The target was a DUF433 domain-containing protein from an unclassified Moorena.

Target sequence: MSIQQITTEYIAIDPDYCYGKPRIAGTRMPVAAIAEMYLEMKESLEEIAHKYDLSLAQVHGAMAYYTKGNREQGTGNRE

Starting nanobody, numbered sequentially rather than by an antibody scheme: QVQLVESGGGLVQAGGSLRLSCVVSGSISGYYHMGWYRQAPGKQRELVAAIDSFGSTYYVDSVKGRFTISKDNAKKTVYLQMNSLKPEDTADYFCNLESYARGGRDVWGQGTQVTVSS

Folding the sequences together gives this model.
């Protein structure tokens, strides 16, 4: 049992997967990869969900997590 | 169909350097990881370094500062530059590709032996 924390309904952090980086829970897909495809490669979230066999909710959850933590202050708890 | 062919292994003295190459044949689309793993006799295969399709890298602590993973998209090749080699680095080195797109699969090369003599 290696899951350290599920920080939202859709995101897991696990030292045994993605080298401890955030991923979509139940998948190997890193949050940062979703963010890169959407923000830099300009793929729609619908295209990403279809291509990688993810739900729209999962992809939106990854983007919500990325926007809250990674762009502002990195990953961390709020006070 | 995707295939991986490693090359660049050999015998080298401690403190020396080697550069491993992994050539990808076939087509890859979408997000993927490629990595170098190693396996010494009687030991489990372990990750050494990884690079994803966007160029993000990862290294295990025992090789940080000594090994560099890189890729050349035009040549469809991933490299592992191995400097300051130690006898403990002696192993079979395997290239791996993990494709994340729908229907994607893990692919392994046949390996290339690195032997570091003291």
């Amino acid at each position: 049992m290696s899951i350290q924390q599920i920080t939202t309904e859709y995101i897991a952090i696990d030292p045994d997967y993605c080298y401890g980086k955030p991923r979509i829970a139940g998948t190997r897909m890193p949050v940062a990869a979703i963010a890169e495809m959407y923000l830099e490669m300009k793929e729609s979230l619908e295209e990403i969900a279809h291509k990688y066999d993810l739900s729209l909710a999962q992809v939106h959850g990854a983007m919500a997590y990325y926007t809250k933590g990674n762009r502002e202050q990195g990953t961390g708890n709020r006070e | 169909q995707v295939q991986l062919v490693e090359s660049g292994g050999g015998l080298v003295q401690a403190g020396g350097s080697l550069r491993l190459s992994c050539v990808v044949s076939g087509s890859i689309s979408g997000y993927y990881h490629m990595g170098w793993y190693r396996q010494a006799p009687g030991k489990q295969r372990e990750l050494v370094a990884a690079i994803d399709s966007f160029g993000s890298t990862y290294y295990v602590d025992s090789v940080k500062g000594r090994f560099t993973i890189s890729k050349d998209n035009a040549k469809k090749t991933v490299y592992l530059q191995m400097n300051s080699l130690k006898p403990e680095d002696t192993a079979d080195y395997f290239c791996n590709l993990e494709s994340y797109a729908r229907g994607g699969r893990d692919v392994w090369g046949q390996g290339t032996q690195v032997t570091v003599s003291s």

All structures and binding outcomes described here were computed, and none was measured.

The first candidate carried Y31L in CDR1. The binder's Tyr31 lay against Met29, Pro30, Ala33 and Tyr52 of the target and made a backbone hydrogen bond to that tyrosine. Relative to the starting design, the mutation made the nanobody a poorer predicted binder. The variant could not be placed reliably on the target, so its contacts were unknown, but leucine probably could not cover the same surface as a broad, flat ring. The starting design remained the parent, the best design so far and the basis for the next mutation.

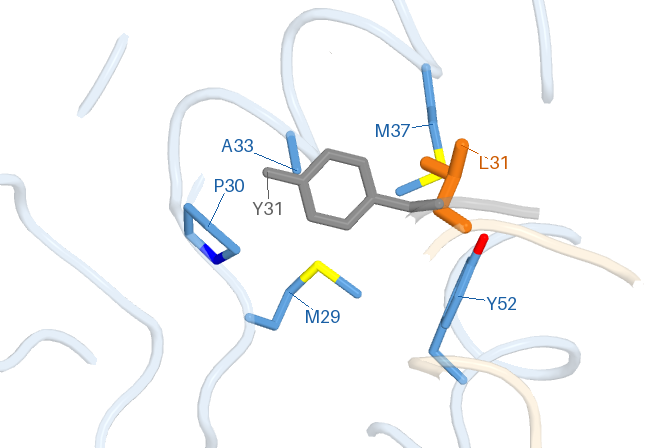
Y31L is shown with the old side chain in gray, the new one in orange, and target residues Met29, Pro30, Ala33, Met37 and Tyr52 in blue. Dashes in these pictures mark polar contacts in a single prediction; the discussion ignores those that don't recur across predictions.

Y31V put a short, branched side chain in place of the same ring, over the patch around the target's Pro30 and Tyr52. When binding was modelled, the mutation hurt it badly. Again no trustworthy pose emerged. Valine has even less reach than leucine, which may explain the larger loss, and Tyr31 was retained.

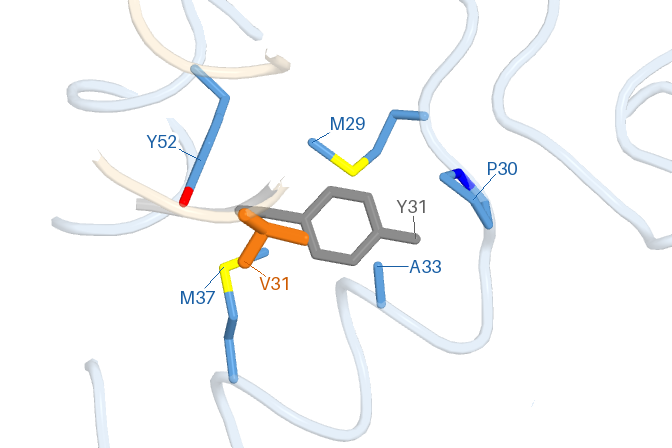
Y31V is shown with target residues Met29, Pro30, Ala33, Met37 and Tyr52.

M34I changed a CDR1 methionine that had no consistent contact with the target. This variant showed better predicted binding. Ile34 made no lasting contact either, although the binder's Ser56 gained a hydrogen bond to the target's Lys21. This position usually points into the nanobody core, so isoleucine may have adjusted how the loops sat, but its own contacts did not explain the gain. The M34I design became the parent.

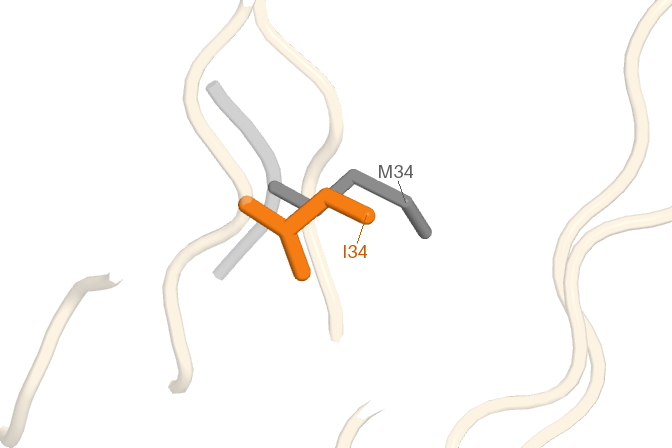
M34I is shown with no target residue near enough to be drawn.

G30T added a side chain to a CDR1 glycine that only grazed the target's Tyr52. After the mutation, the nanobody was expected to bind much as before. Thr30 did rest against the target's Tyr52, but this extra contact apparently added little, and the mutation was not kept.

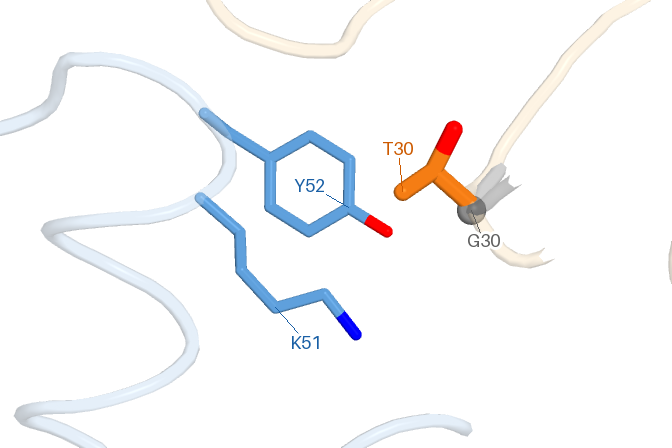
G30T is shown beside target residues Lys51 and Tyr52.

The next candidate, H33F, replaced a CDR1 histidine that leaned on the target's Tyr19. Its predicted affinity fell relative to the parent. Phe33 touched Cys18, Tyr19, Lys21 and Pro30 of the target, and the nanobody shifted. The binder's Tyr32 moved onto the target's Pro30, Ala32 and Ala33, while the binder's Tyr31 came away from the target's Met29, Pro30 and Ala33. The larger ring seemed to have won its contacts at the expense of a better arrangement around Tyr31, and the parent stayed as it was.

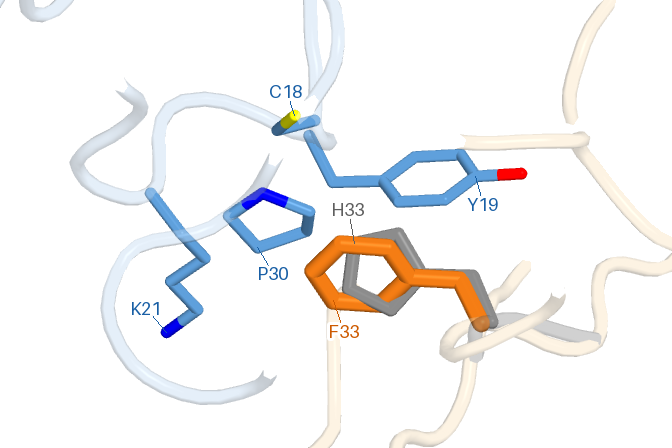
H33F is shown with the old binder laid onto the new pose, near target residues Cys18, Tyr19, Lys21 and Pro30.

H33I exchanged that same histidine, against the target's Tyr19, for a branched aliphatic residue. Here the nanobody ended up binding far better in the prediction. Ile33 simply sat against the same tyrosine, so the gain did not come from a new partner. A compact, nonpolar side chain plausibly fitted that ring better than polar histidine, without the rearrangement that came with phenylalanine. H33I was carried forward alongside M34I in the new parent.

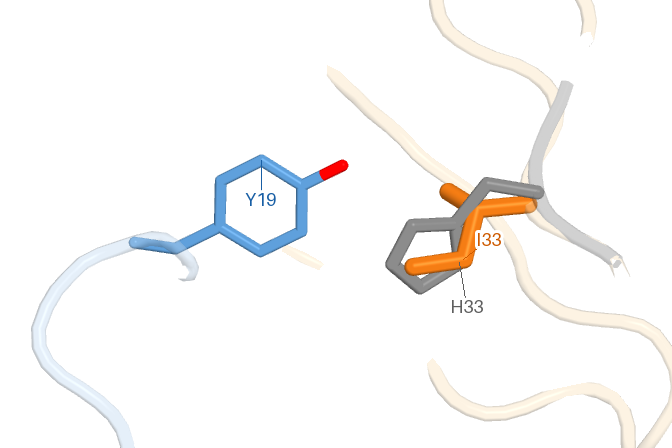
H33I is shown next to the target's Tyr19.

In CDR2, F54L altered a phenylalanine that lay across Glu36, Met37 and Met41 on a helical part of the target. Compared with the parent, it made the nanobody a much poorer predicted binder. Leu54 kept the contact with the target's Glu36 but reached neither methionine. Methionines pack well against aromatic rings, and losing that pairing was the likely cost. Phe54 was retained.

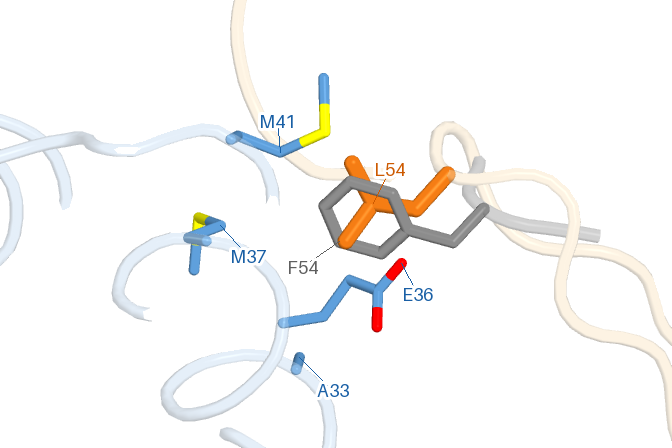
F54L is shown with target residues Ala33, Glu36, Met37 and Met41.

Y31M returned to the binder's Tyr31, which in this parent covered the target's Pro30, Ala33 and Tyr52 and still made its backbone hydrogen bond. Binding was computed for this candidate, and the mutation hurt it severely. No dependable pose was available to inspect. Since long, flexible methionine had lost ground just as leucine and valine had, hydrophobicity alone appeared insufficient here, and the tyrosine stayed.

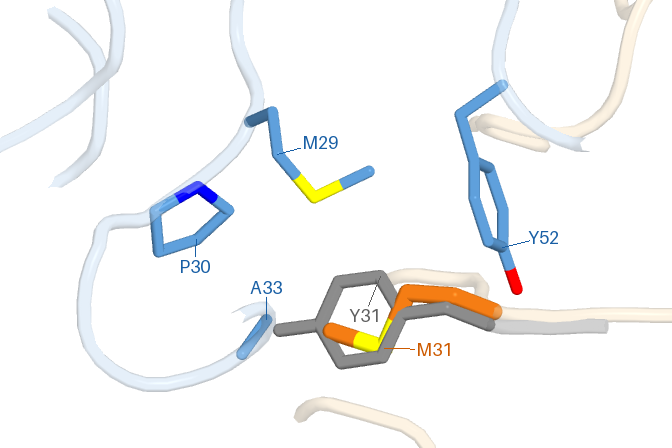
Y31M is shown with target residues Met29, Pro30, Ala33 and Tyr52.

S56R lengthened a CDR2 serine that by now only brushed the target's Lys21. The variant showed essentially unchanged predicted binding. Arg56 reached the target's Ala32 and formed a salt bridge with its Glu36. The cost of desolvating and ordering a long, charged side chain may have cancelled the benefit, and the mutation was left behind.

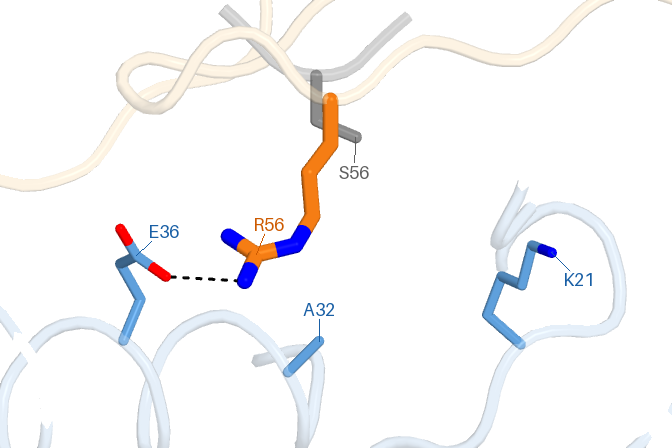
S56R is shown with target residues Lys21, Ala32 and Glu36.

I33D put a carboxylate where the binder's Ile33 met the target's Tyr19. After this mutation, the nanobody was expected to bind more loosely. Asp33 made a hydrogen bond to the tyrosine in place of the packing contact, which probably did not repay the price of partly burying a charge. Together with histidine and phenylalanine, this suggested a site best suited to a compact hydrophobic residue. Ile33 was kept.

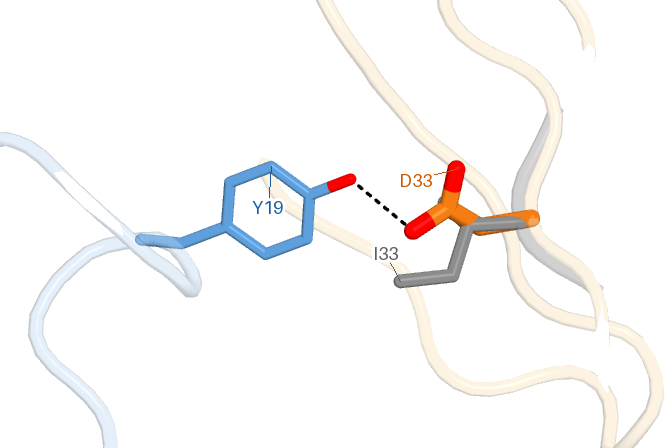
I33D is shown next to the target's Tyr19.

F54G removed the CDR2 ring that spanned the target's Glu36, Met37 and Met41. For this variant, computed affinity fell far below that of the parent. Gly54 hardly reached the target's Glu36, both methionine contacts were gone, and the binder's Glu98 also came off the target's Arg28. As with leucine, uncovering the methionines was the likely cause, perhaps compounded by a more flexible loop. The parent was unchanged.

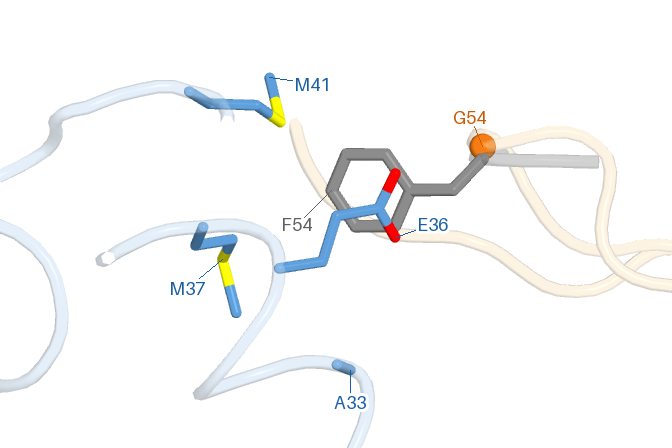
F54G is shown with target residues Ala33, Glu36, Met37 and Met41.

T57W placed a bulky indole at a CDR2 threonine that made only glancing contact with the target's Lys21. The modelled nanobody ended up binding about as well as before. Trp57 found no stable partner on the target, so it presumably pointed away from the interface, and it was not adopted.

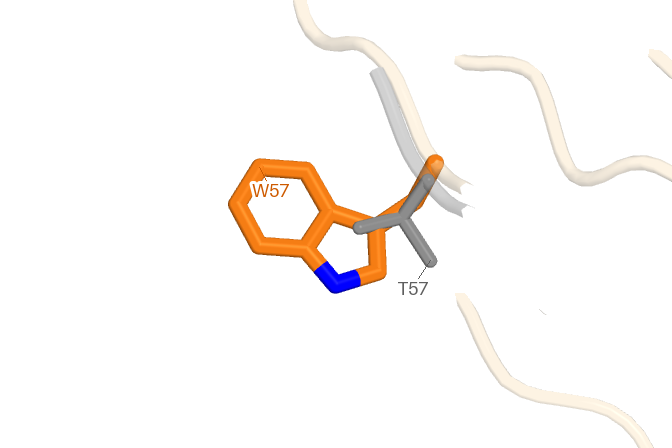
T57W is shown with no target residue close enough to appear.

In CDR3, E98R reversed the charge of a glutamate that lay against the target's Arg28. Relative to the parent, this made the nanobody a far poorer predicted binder. Arg98 still touched the target's Arg28, bringing like charges together. The binder's Tyr100 gained a hydrogen bond to the backbone of that target arginine and a contact with the target's Pro30, but the binder's Ile33 lost its hold on the target's Tyr19. Repulsion was the simplest explanation, possibly with the lost packing adding to it. Glu98 was retained.

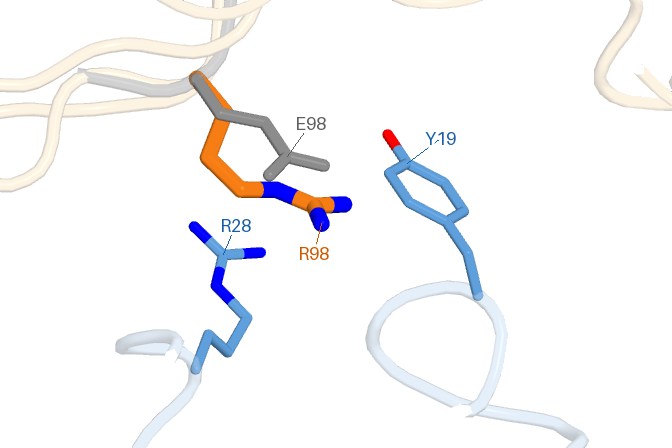
E98R is shown with target residues Tyr19 and Arg28.

A101Y enlarged a CDR3 alanine that sat on the target's Tyr52. In the calculation, it neither helped nor hurt binding appreciably. Tyr101 touched both Lys51 and Tyr52 of the target, and the binder's Arg102 also settled against that lysine. There was evidently room for a ring but little to gain from it, so Ala101 stayed.

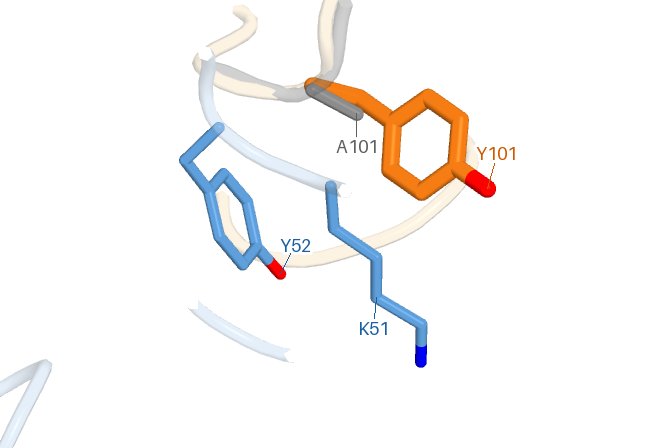
A101Y is shown beside target residues Lys51 and Tyr52.

Y58F took the hydroxyl off a CDR2 tyrosine that pressed against the target's Tyr19. The variant showed about the same predicted binding as the parent. Phe58 preserved the contact, which suggested that the hydroxyl contributed little. The mutation was not carried forward.

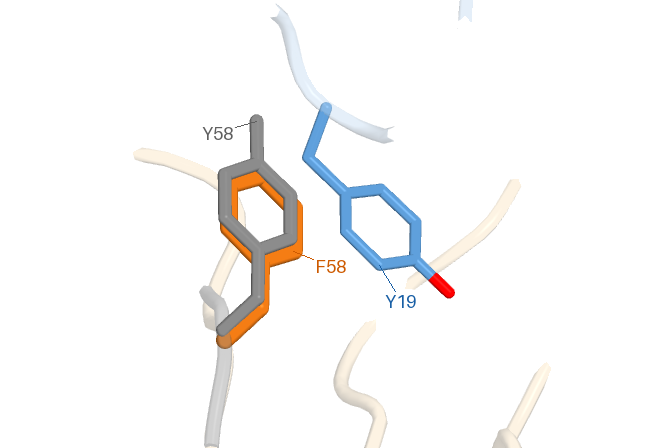
Y58F is shown next to the target's Tyr19.

R102Y replaced a CDR3 arginine that lay along the target's His50 and Asp53, hydrogen bonding to the backbone of the former and forming a salt bridge with the latter. Its main chain was also hydrogen bonded to that of the target's Lys51. After the mutation, the nanobody was expected to bind much more loosely. Tyr102 kept the main-chain bond and, along with the binder's Ala101, touched the target's Lys51, but the interactions with His50 and Asp53 disappeared. So did a salt bridge between the binder's Asp106 and the target's Arg28. The new packing apparently could not replace these polar interactions, and Arg102 was kept.

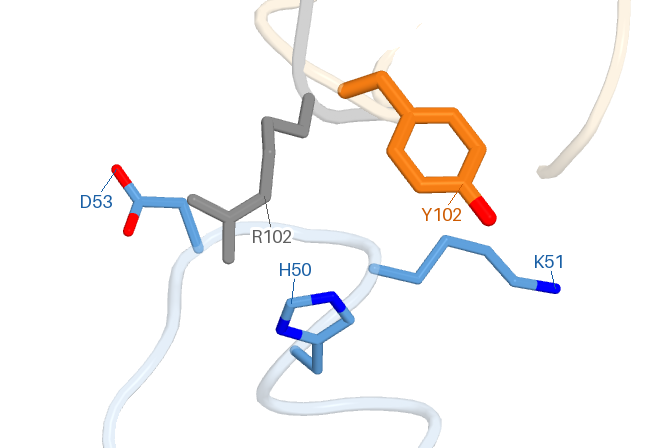
R102Y is shown with target residues His50, Lys51 and Asp53.

The best design overall was the starting nanobody with H33I and M34I. It was predicted to bind far better than the start, and its interface was modelled with confidence.

Final sequence: QVQLVESGGGLVQAGGSLRLSCVVSGSISGYYIIGWYRQAPGKQRELVAAIDSFGSTYYVDSVKGRFTISKDNAKKTVYLQMNSLKPEDTADYFCNLESYARGGRDVWGQGTQVTVSS

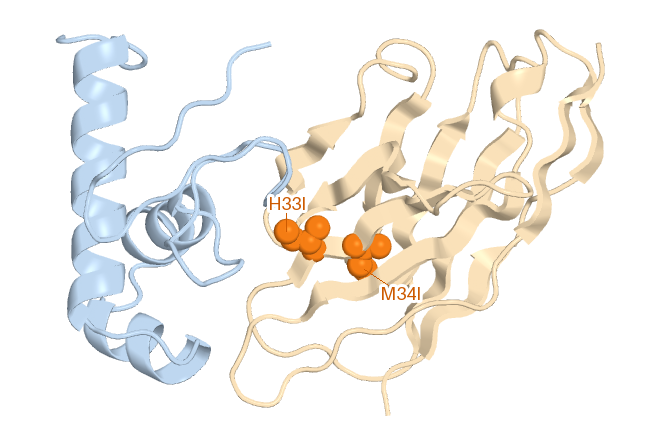
The whole final complex is shown with the target in pale blue, the binder in pale orange, and the side chains changed by H33I and M34I as orange spheres.

Taken together, the predictions favored well-fitted hydrophobic side chains in CDR1 and CDR2. They favored tyrosine at binder position 31, over the target's Pro30, Ala33 and Tyr52, and phenylalanine at 54, over its Met37 and Met41. The target's Tyr19 was best met by a compact isoleucine at 33, accompanied by the binder's Leu47, Ala50 and either tyrosine or phenylalanine at 58. Isoleucine at 34 helped, apparently indirectly. In CDR3, the predictions favored complementary charges, with the binder's Glu98 and Asp106 near the target's Arg28 and the binder's Arg102 on the target's Asp53. The binder's Tyr100 lay across the target's Arg28, Met29 and Tyr52, although it, like Leu47, Ala50 and Asp106, was never varied.

The changes to avoid, by these predictions, were giving up the rings at binder positions 31 and 54, placing phenylalanine or an acid at 33, bringing a positive charge up to the target's Arg28, and trading away the binder's Arg102. The larger side chains tried at 30, 56, 57 and 101 were tolerated but brought no clear predicted gain, even where they added contacts.